# Fitting a nanobody to a HicB-like antitoxin

The surface this nanobody covers combines a stretch of beta sheet, its adjoining loops and a neighbouring helix. Exposed valines and a leucine offer hydrophobic footing, with acidic side chains nearby. This surface belongs to our target, a bacterial protein containing a HicB-like antitoxin domain.

Target sequence: MARILVIIEKGENSYGAYSPDVPGCVAVGDTREEVEQLMKEALQEHLQMMREENLPLPQSQTEAEYMDIPLSA

Starting nanobody: QVQLVESGGGMVQPGGSLRLSCAASGFTVSTYLMSWVRRAPGKGPEWVSTILAGDTRTYYADSVKGRFTISRDNAKNTLYLQMNSLKPEDTALYYCARPNRGSGSPFGADYWGQGTQVTVSS

Backbone model:
Amino acid sequence: MARILVIIEKGENSYGAYSPDVPGCVAVGDTREEVEQLMKEALQEHLQMMREENLPLPQSQTEAEYMDIPLSA
Amino acid sequence: QVQLVESGGGMVQPGGSLRLSCAASGFTVSTYLMSWVRRAPGKGPEWVSTILAGDTRTYYADSVKGRFTISRDNAKNTLYLQMNSLKPEDTALYYCARPNRGSGSPFGADYWGQGTQVTVSS
Repeated sequence: MARILVIIEKGENSYGAYSPDVPGCVAVGDTREEVEQLMKEALQEHLQMMREENLPLPQSQTEAEYMDIPLSA
Repeated sequence: QVQLVESGGGMVQPGGSLRLSCAASGFTVSTYLMSWVRRAPGKGPEWVSTILAGDTRTYYADSVKGRFTISRDNAKNTLYLQMNSLKPEDTALYYCARPNRGSGSPFGADYWGQGTQVTVSS
């Protein structure tokens, strides 16, 4: 089992997903739930192909954090 | 039946521009994720850019961000890559690819074109 950071972005009429640590692996869906599932499938396929090609699996080196930022008036 | 045919490559000096085209047949470009991938001499495949199906959202590799623009023309069923501020390290054979349904891995595309050569040298 691998832990991969996935970024989900809401667009005008859809959701997109990508991962900073797995460049080129992306998904699009009509709902957040759909794009999440599609991205999981894309990552599973991508990582499986890397293993079959004896390539090193990507390392989870990226973290994300929400920060509360004081703003001046 | 499904075909992707790249064109528009050539030789260009550093700082120059090229626009690559990928003519698609056998499917409708706007209904799939579409990607550009390149292979530099002596190197493995490198993902360049992806445009989402049914959306205007695009993604770029860090090495090309701000210089390259992916787009498509649905009336011509054609994918484009506008390449500006070209560098010698952009020298490669450029392929367009149709990844799997609804999601994309540059290593798992269902279909690829034959590629078009881009050479950037002084």

All structures and binding outcomes here are computed predictions, not measurements. Numbering is sequential along each chain rather than by an antibody scheme, and residues belong to the binder unless marked as the target's.

Initially, the nanobody's third binding loop, CDR3, runs along a target strand, with Gly102 and Gly104 making backbone hydrogen bonds to target Val28 and Val26. CDR2 reaches target Glu9 and Ser14. A script chooses the substitutions, always applying them to the running best.

## Design 1: L33E+Y59H+G104R+P106Y

Problem: Could L33E+Y59H+G104R+P106Y boost binding?

Solution: No, it is predicted to weaken binding. Leu33 and Tyr59 originally rest against target Val26, beside Gly104's backbone bond. The variant cannot be placed reliably, but new charges may suit this hydrophobic patch poorly. The starting design stays.

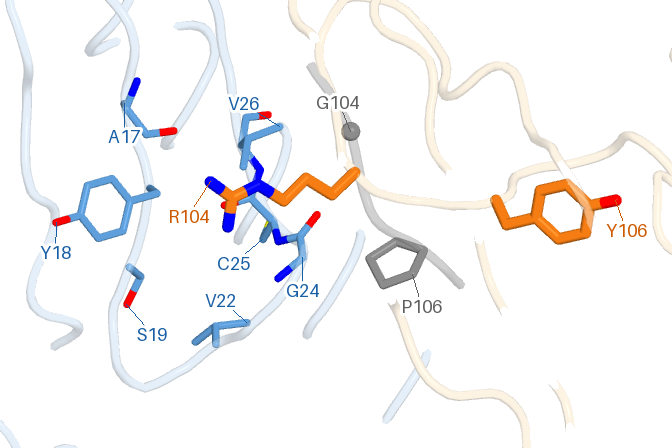
P106Y and G104R overlaid on the earlier pose near target Tyr18, Gly24 and Val26, with old side chains gray, new ones orange and target residues blue. Here and below, any dashes link polar atoms that lie close in one sampled model; the text counts only contacts that most of the models share.

## Design 2: L33Y+R57Y

Problem: If built, would L33Y+R57Y beat the running best?

Solution: Probably not; it is predicted to fall short. It removes the charge behind Arg57's salt bridge to target Glu9 and enlarges Leu33 beside the target valines. Either could hurt, but no dependable pose tells us which.

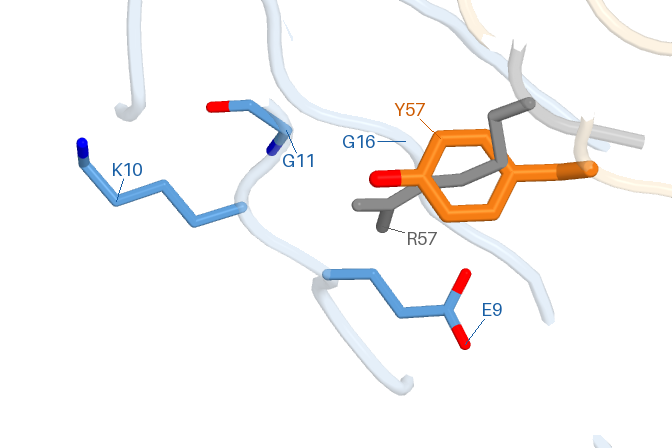
R57Y beside target Glu9, Lys10 and Gly11.

## Design 3: A53P+G102K+S103I+G104A

Problem: What is the predicted consequence of A53P+G102K+S103I+G104A?

Solution: Improvement. Lys102 and Ala104 preserve the glycines' backbone bonds, while the lysine adds a salt bridge to target Glu34 and lies against target Val28 and Leu38. Ile103 meets Leu38 and Ala42 on the target helix, where serine met target Ala27 and Leu38. Pro53 settles against target Val28, which alanine only grazed.

Better hydrophobic coverage and charge pairing plausibly help, though no single substitution can take the credit. All four carry forward into the new running best.

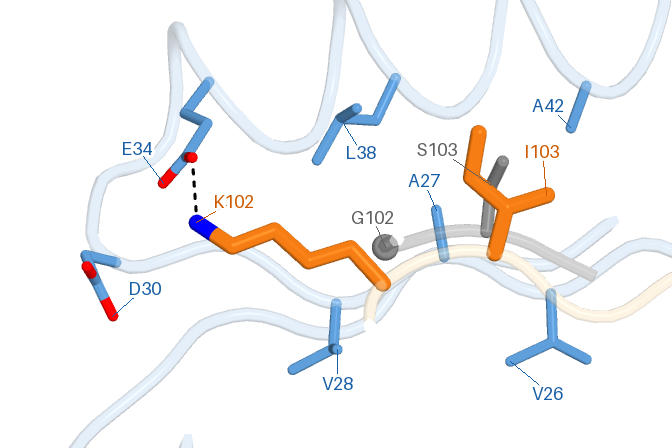
G102K and S103I near target Val28, Glu34, Leu38 and Ala42.

## Design 4: Y59W+S105N

Problem: What does Y59W+S105N do to binding?

Solution: It impairs predicted binding. Trp59 still covers target Tyr18 and Val26 but loses tyrosine's hydrogen bond to target Glu9. Asn105, like serine, makes only glancing contact. Asp55 also loses its bond to target Ser14, suggesting that CDR2 fits less well.

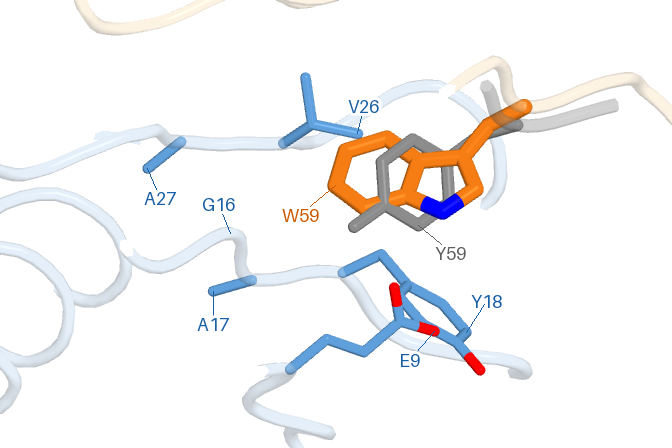
Y59W among target Glu9, Gly16, Tyr18 and Val26.

## Design 5: K102W+I103W

Problem: Does K102W+I103W improve binding?

Solution: No, predicted binding is far worse. Tryptophan cannot replace Lys102's salt bridge to target Glu34, and adjacent bulky rings may crowd target Leu38. Without a trustworthy pose, that remains an inference.

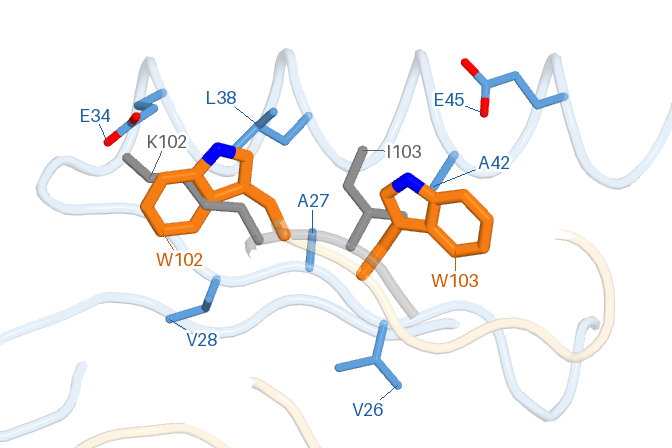
K102W and I103W overlaid on the earlier pose near target Glu34, Leu38 and Ala42.

## Design 6: T31D+R57L

Problem: Quick question: does T31D+R57L make the nanobody bind better?

Solution: No, modelled binding stays about the same. Position 31 makes no lasting contact either way. Arg57, which in the running best hydrogen-bonds to target Ser14 and the Glu9 backbone, becomes a leucine resting on target Glu9 and Gly11. Packing may offset the lost bonds. Neither substitution is kept.

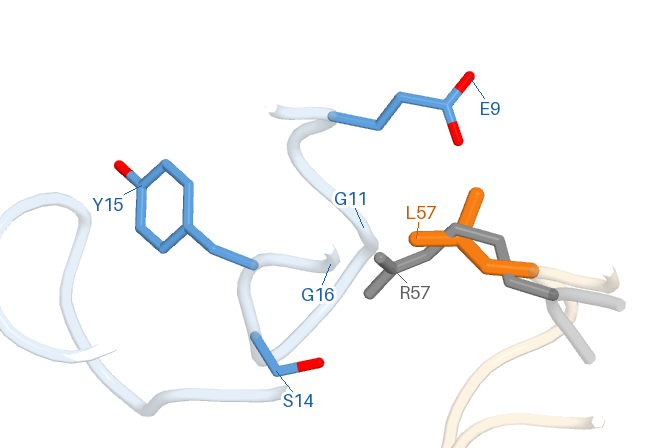
R57L near target Glu9, Gly11 and Ser14.

## Design 7: R101E+P106L

Problem: Could R101E+P106L strengthen binding?

Solution: No, binding is expected to stay level. Position 101 only skims target Val28 with either charge. Leu106 sits more loosely than proline on target Gly24 and His46, while Thr50 gains contact with target Val26. These small shifts may cancel, and the running best stands.

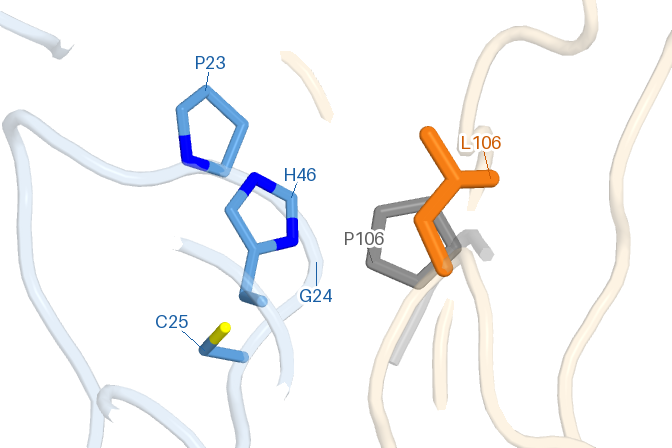
P106L beside target Gly24 and His46.

## Design 8: Y59I+K102F

Problem: Would Y59I+K102F, once made, outbind the running best?

Solution: Probably not; it is expected to bind less well. Ile59 still touches target Tyr18 and Val26, and Phe102 retains the backbone bond. However, the hydrogen bond to target Glu9 and the salt bridge to target Glu34 disappear, suggesting that hydrophobic contact alone is a poor exchange.

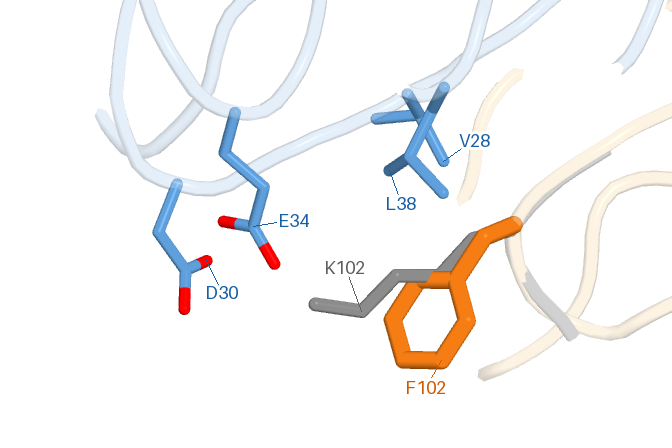
K102F near target Val28, Glu34 and Leu38.

## Design 9: T50M+K102V+A104M+S105H

Problem: Which word describes the computed effect of T50M+K102V+A104M+S105H?

Solution: Decline, and a large one. Valine removes the charge facing target Glu34, while the other substitutions add bulk near target Val26 and His46. Crowding is plausible, but the variant's placement is too uncertain to show it.

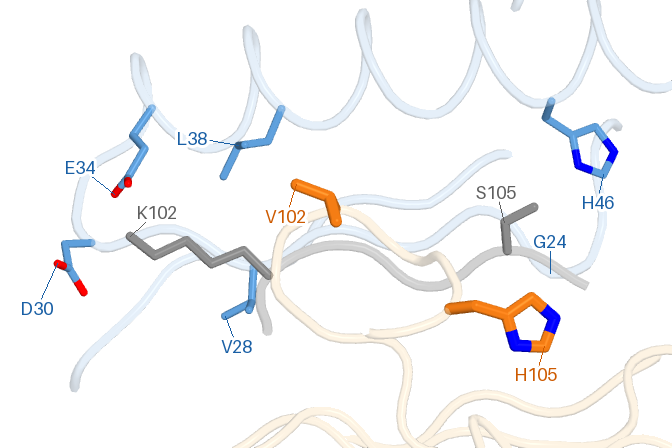
K102V and S105H overlaid on the earlier pose near target Glu34, Leu38 and His46.

## Design 10: I103R+P106I

Problem: How does I103R+P106I affect binding?

Solution: It leaves predicted binding essentially unchanged. Arg103 trades contact with target Leu38 for salt bridges to target Glu41 and Glu45. Ile106 keeps touching target His46 but leaves Gly24. Surface salt bridges often gain little because their charges must shed water, which may apply here. The pair is not adopted.

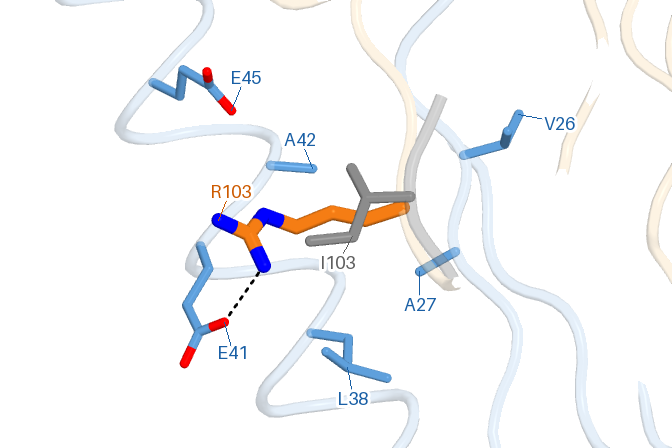
I103R among target Leu38, Glu41, Ala42 and Glu45.

## Design 11: L33F+P53L+Y59W+I103P

Problem: Does L33F+P53L+Y59W+I103P improve binding?

Solution: No, it makes computed binding much worse. Side chains facing target Val26 and Val28 all grow, and proline restricts the backbone in CDR3's strand-pairing stretch. Either change could spoil the fit, though no reliable pose emerges.

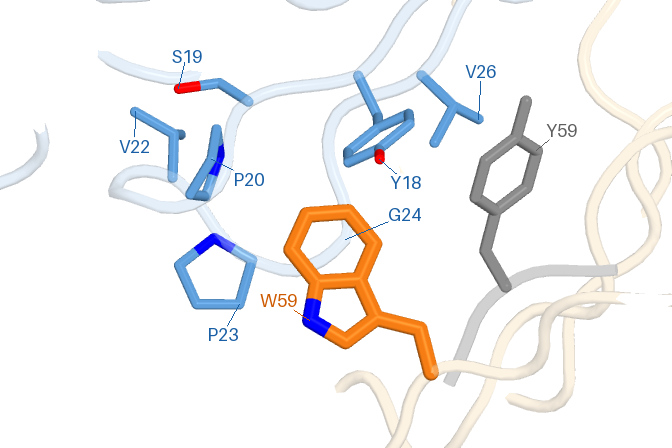
Y59W near target Tyr18, Pro23 and Val26.

## Design 12: P106H+F107L

Problem: Briefly, does P106H+F107L give better binding?

Solution: No, predicted binding hardly moves. His106 only brushes target Gly24 and His46, where proline sat snugly. Leu107 keeps phenylalanine's contact with target Met49 but not His46. This end of CDR3 seems fairly tolerant. The running best is unchanged.

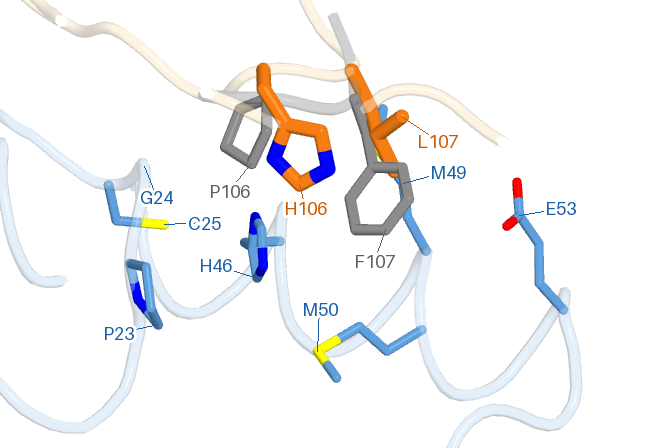
P106H and F107L near target Gly24, His46 and Met49.

## Design 13: T50S+R57G+A104V+F107L

Problem: Could T50S+R57G+A104V+F107L raise affinity?

Solution: No, predicted affinity drops sharply. Glycine removes Arg57's hydrogen-bonding side chain, and branched Val104 may hinder backbone pairing with target Val26. F107L was tolerated in design 12, so suspicion leans toward the others, but there is no credible pose to check.

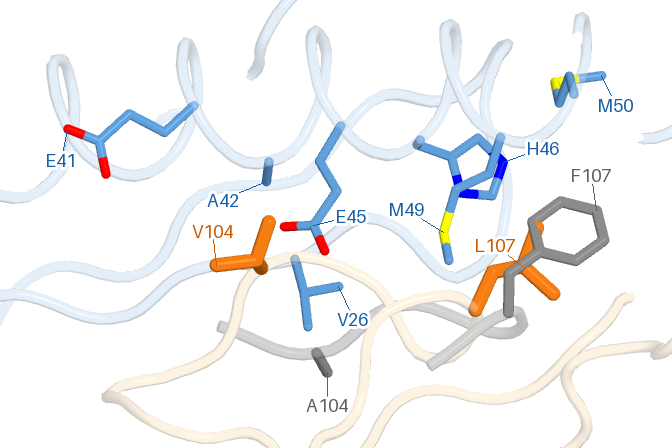
A104V and F107L with target Val26, His46 and Met49.

## Design 14: R57Q+Y59F+K102V+F107W

Problem: Assuming R57Q+Y59F+K102V+F107W were built, would it beat the running best?

Solution: Probably not; it is predicted to fall far short. Phe59 lacks the hydroxyl that bonds to target Glu9, and Val102 cannot pair with target Glu34. With the binding geometry unresolved, these losses cannot be separated from the changes at 57 and 107.

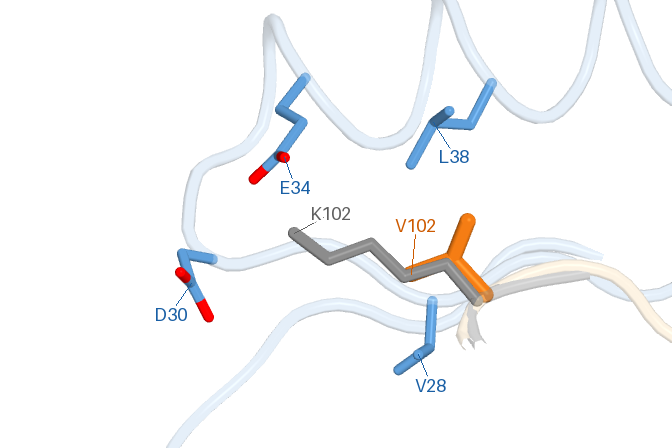
K102V near target Asp30, Glu34 and Leu38.

## Design 15: L52Y+D55Q

Problem: What is expected from L52Y+D55Q?

Solution: Decline. Tyr52 keeps leucine's contact with target Val28 and adds hydrogen bonds to the target backbone at Ala17 and Ala27. But Gln55 loses aspartate's bond to target Ser14, Arg57 releases the target Glu9 backbone, and Tyr59 leaves target Val26. The local gain seems to come at the neighbours' expense.

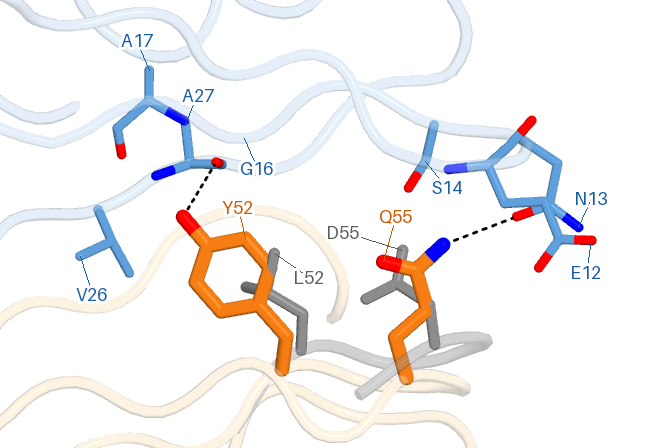
L52Y and D55Q near target Ser14, Ala17 and Ala27.

## Design 16: P53E+R101L

Problem: What does P53E+R101L do to binding?

Solution: It weakens modelled binding. Pro53 rests on target Val28 and Arg101 grazes it, whereas neither replacement holds a steady contact. Asp55's bond to target Ser14 also goes. Losing proline's compact, rigid ring may loosen CDR2, though its effect is not isolated.

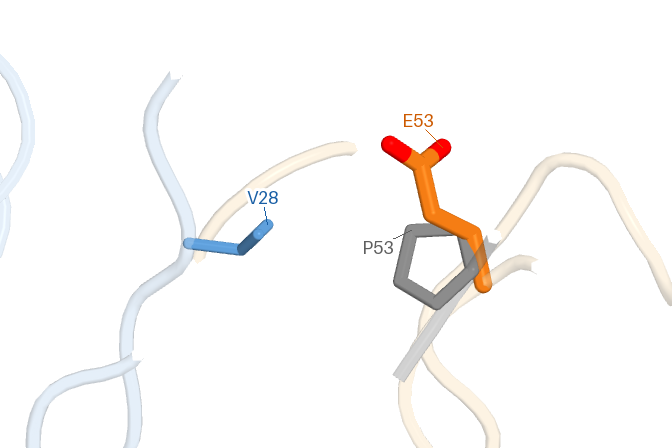
P53E beside target Val28.

## Design 17: R57L+T58A

Problem: Does R57L+T58A improve binding?

Solution: Yes, the prediction improves, and both substitutions join the running best. Leu57 exchanges arginine's hydrogen bonds for packing against target Gly11, and Thr50 closes onto target Val26. Position 58 has no stable contact before or after.

R57L was neutral alongside T31D, so its partner substitution appears to matter. Ala58 might adjust the loop, but the contacts do not explain the difference.

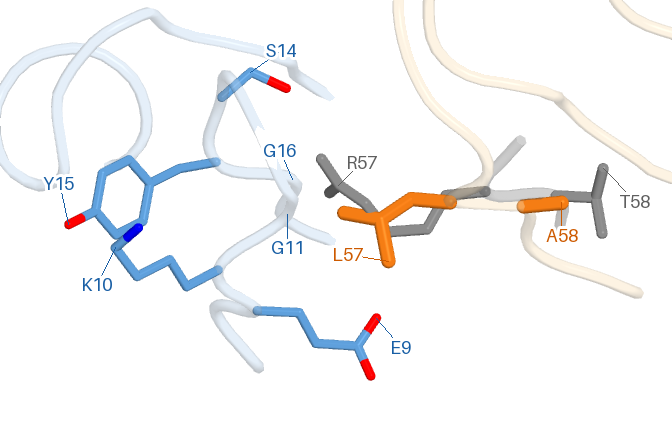
R57L and T58A near target Glu9, Gly11 and Ser14.

## Design 18: A104L+S105D

Problem: Quick question: does A104L+S105D help binding?

Solution: No, it is predicted to bind far worse. Asp105 gains a hydrogen bond to target His46, which serine only brushed. Leu104 touches target Val26 but loses alanine's backbone bond to it. Disrupted strand pairing is a plausible cause, although the new charge could contribute.

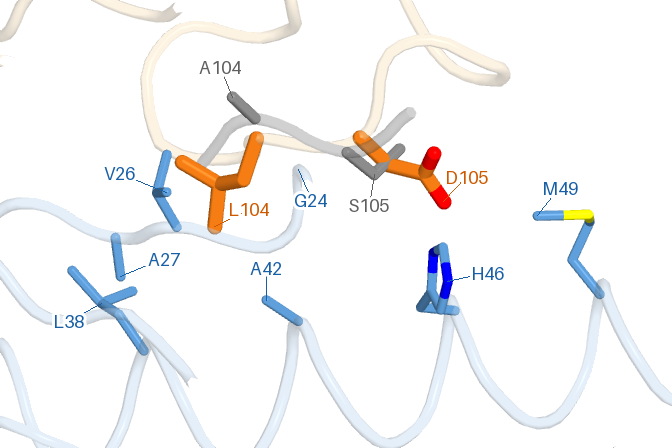
A104L and S105D near target Val26, Ala42 and His46.

## Design 19: T56D+A109L

Problem: Could T56D+A109L boost binding?

Solution: Yes, it is predicted to do so, and both substitutions are kept. Thr56 had no steady contact, but Asp56 nestles against target Gly11 and Glu12 and hydrogen-bonds to the latter's backbone, despite their like charges. Position 109 still makes no lasting contact.

Elsewhere, Arg101 gains a salt bridge to target Glu45, Lys102 another to target Asp30, and Ser105 a hydrogen bond to target His46. Part of the benefit may therefore be indirect, and either substitution could be responsible.

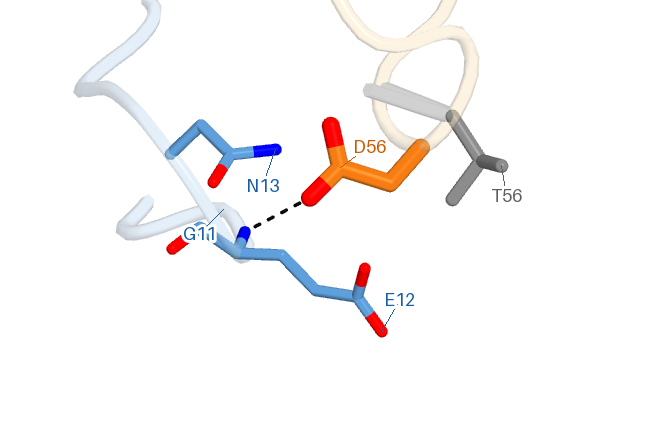
T56D beside target Gly11, Glu12 and Asn13.

## The resulting nanobody

The overall best is design 19, carrying A53P+T56D+R57L+T58A+G102K+S103I+G104A+A109L. It is predicted to bind far better than the start, with moderate confidence in the modelled interface.

Final sequence: QVQLVESGGGMVQPGGSLRLSCAASGFTVSTYLMSWVRRAPGKGPEWVSTILPGDDLAYYADSVKGRFTISRDNAKNTLYLQMNSLKPEDTALYYCARPNRKIASPFGLDYWGQGTQVTVSS

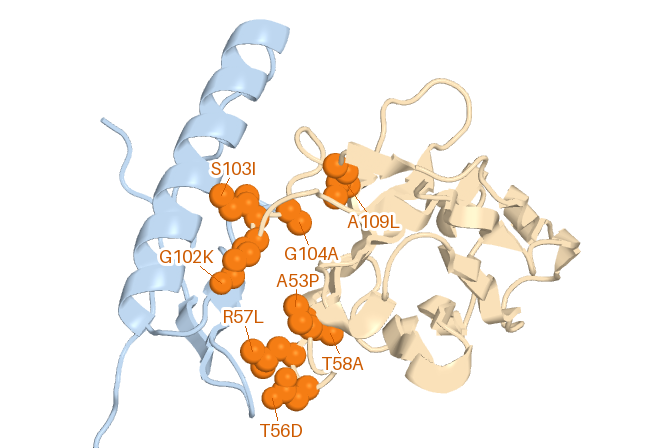
The whole final complex, with the target pale blue, the binder pale orange and side chains that differ from the start as orange spheres.

## What this target wants

The predictions favor a CDR3 whose backbone at 102 and 104 pairs with target Val28 and Val26. They favor a small residue at 104 and lysine at 102, whose long chain covers hydrophobic surface while its charge reaches target Asp30 and Glu34. Isoleucine at 103 suits the target helix, though arginine appears tolerated. Positions 106 and 107, near target His46 and Met49, allow some variety.

Over the target sheet, the favored arrangement is Leu33, Leu52 and Pro53 around target Val28, with Tyr59 supplying both a ring for packing and a hydroxyl for target Glu9. Asp56 and Leu57 provide a hydrogen-bond acceptor and a nonpolar side chain for the target loop around Gly11.

As for what to avoid, every design that enlarges 104 beyond alanine, makes Lys102 hydrophobic, or replaces Leu33, Tyr59 or Ser105 is predicted to bind worse. Those substitutions always come with others, so treat them as cautions rather than isolated effects.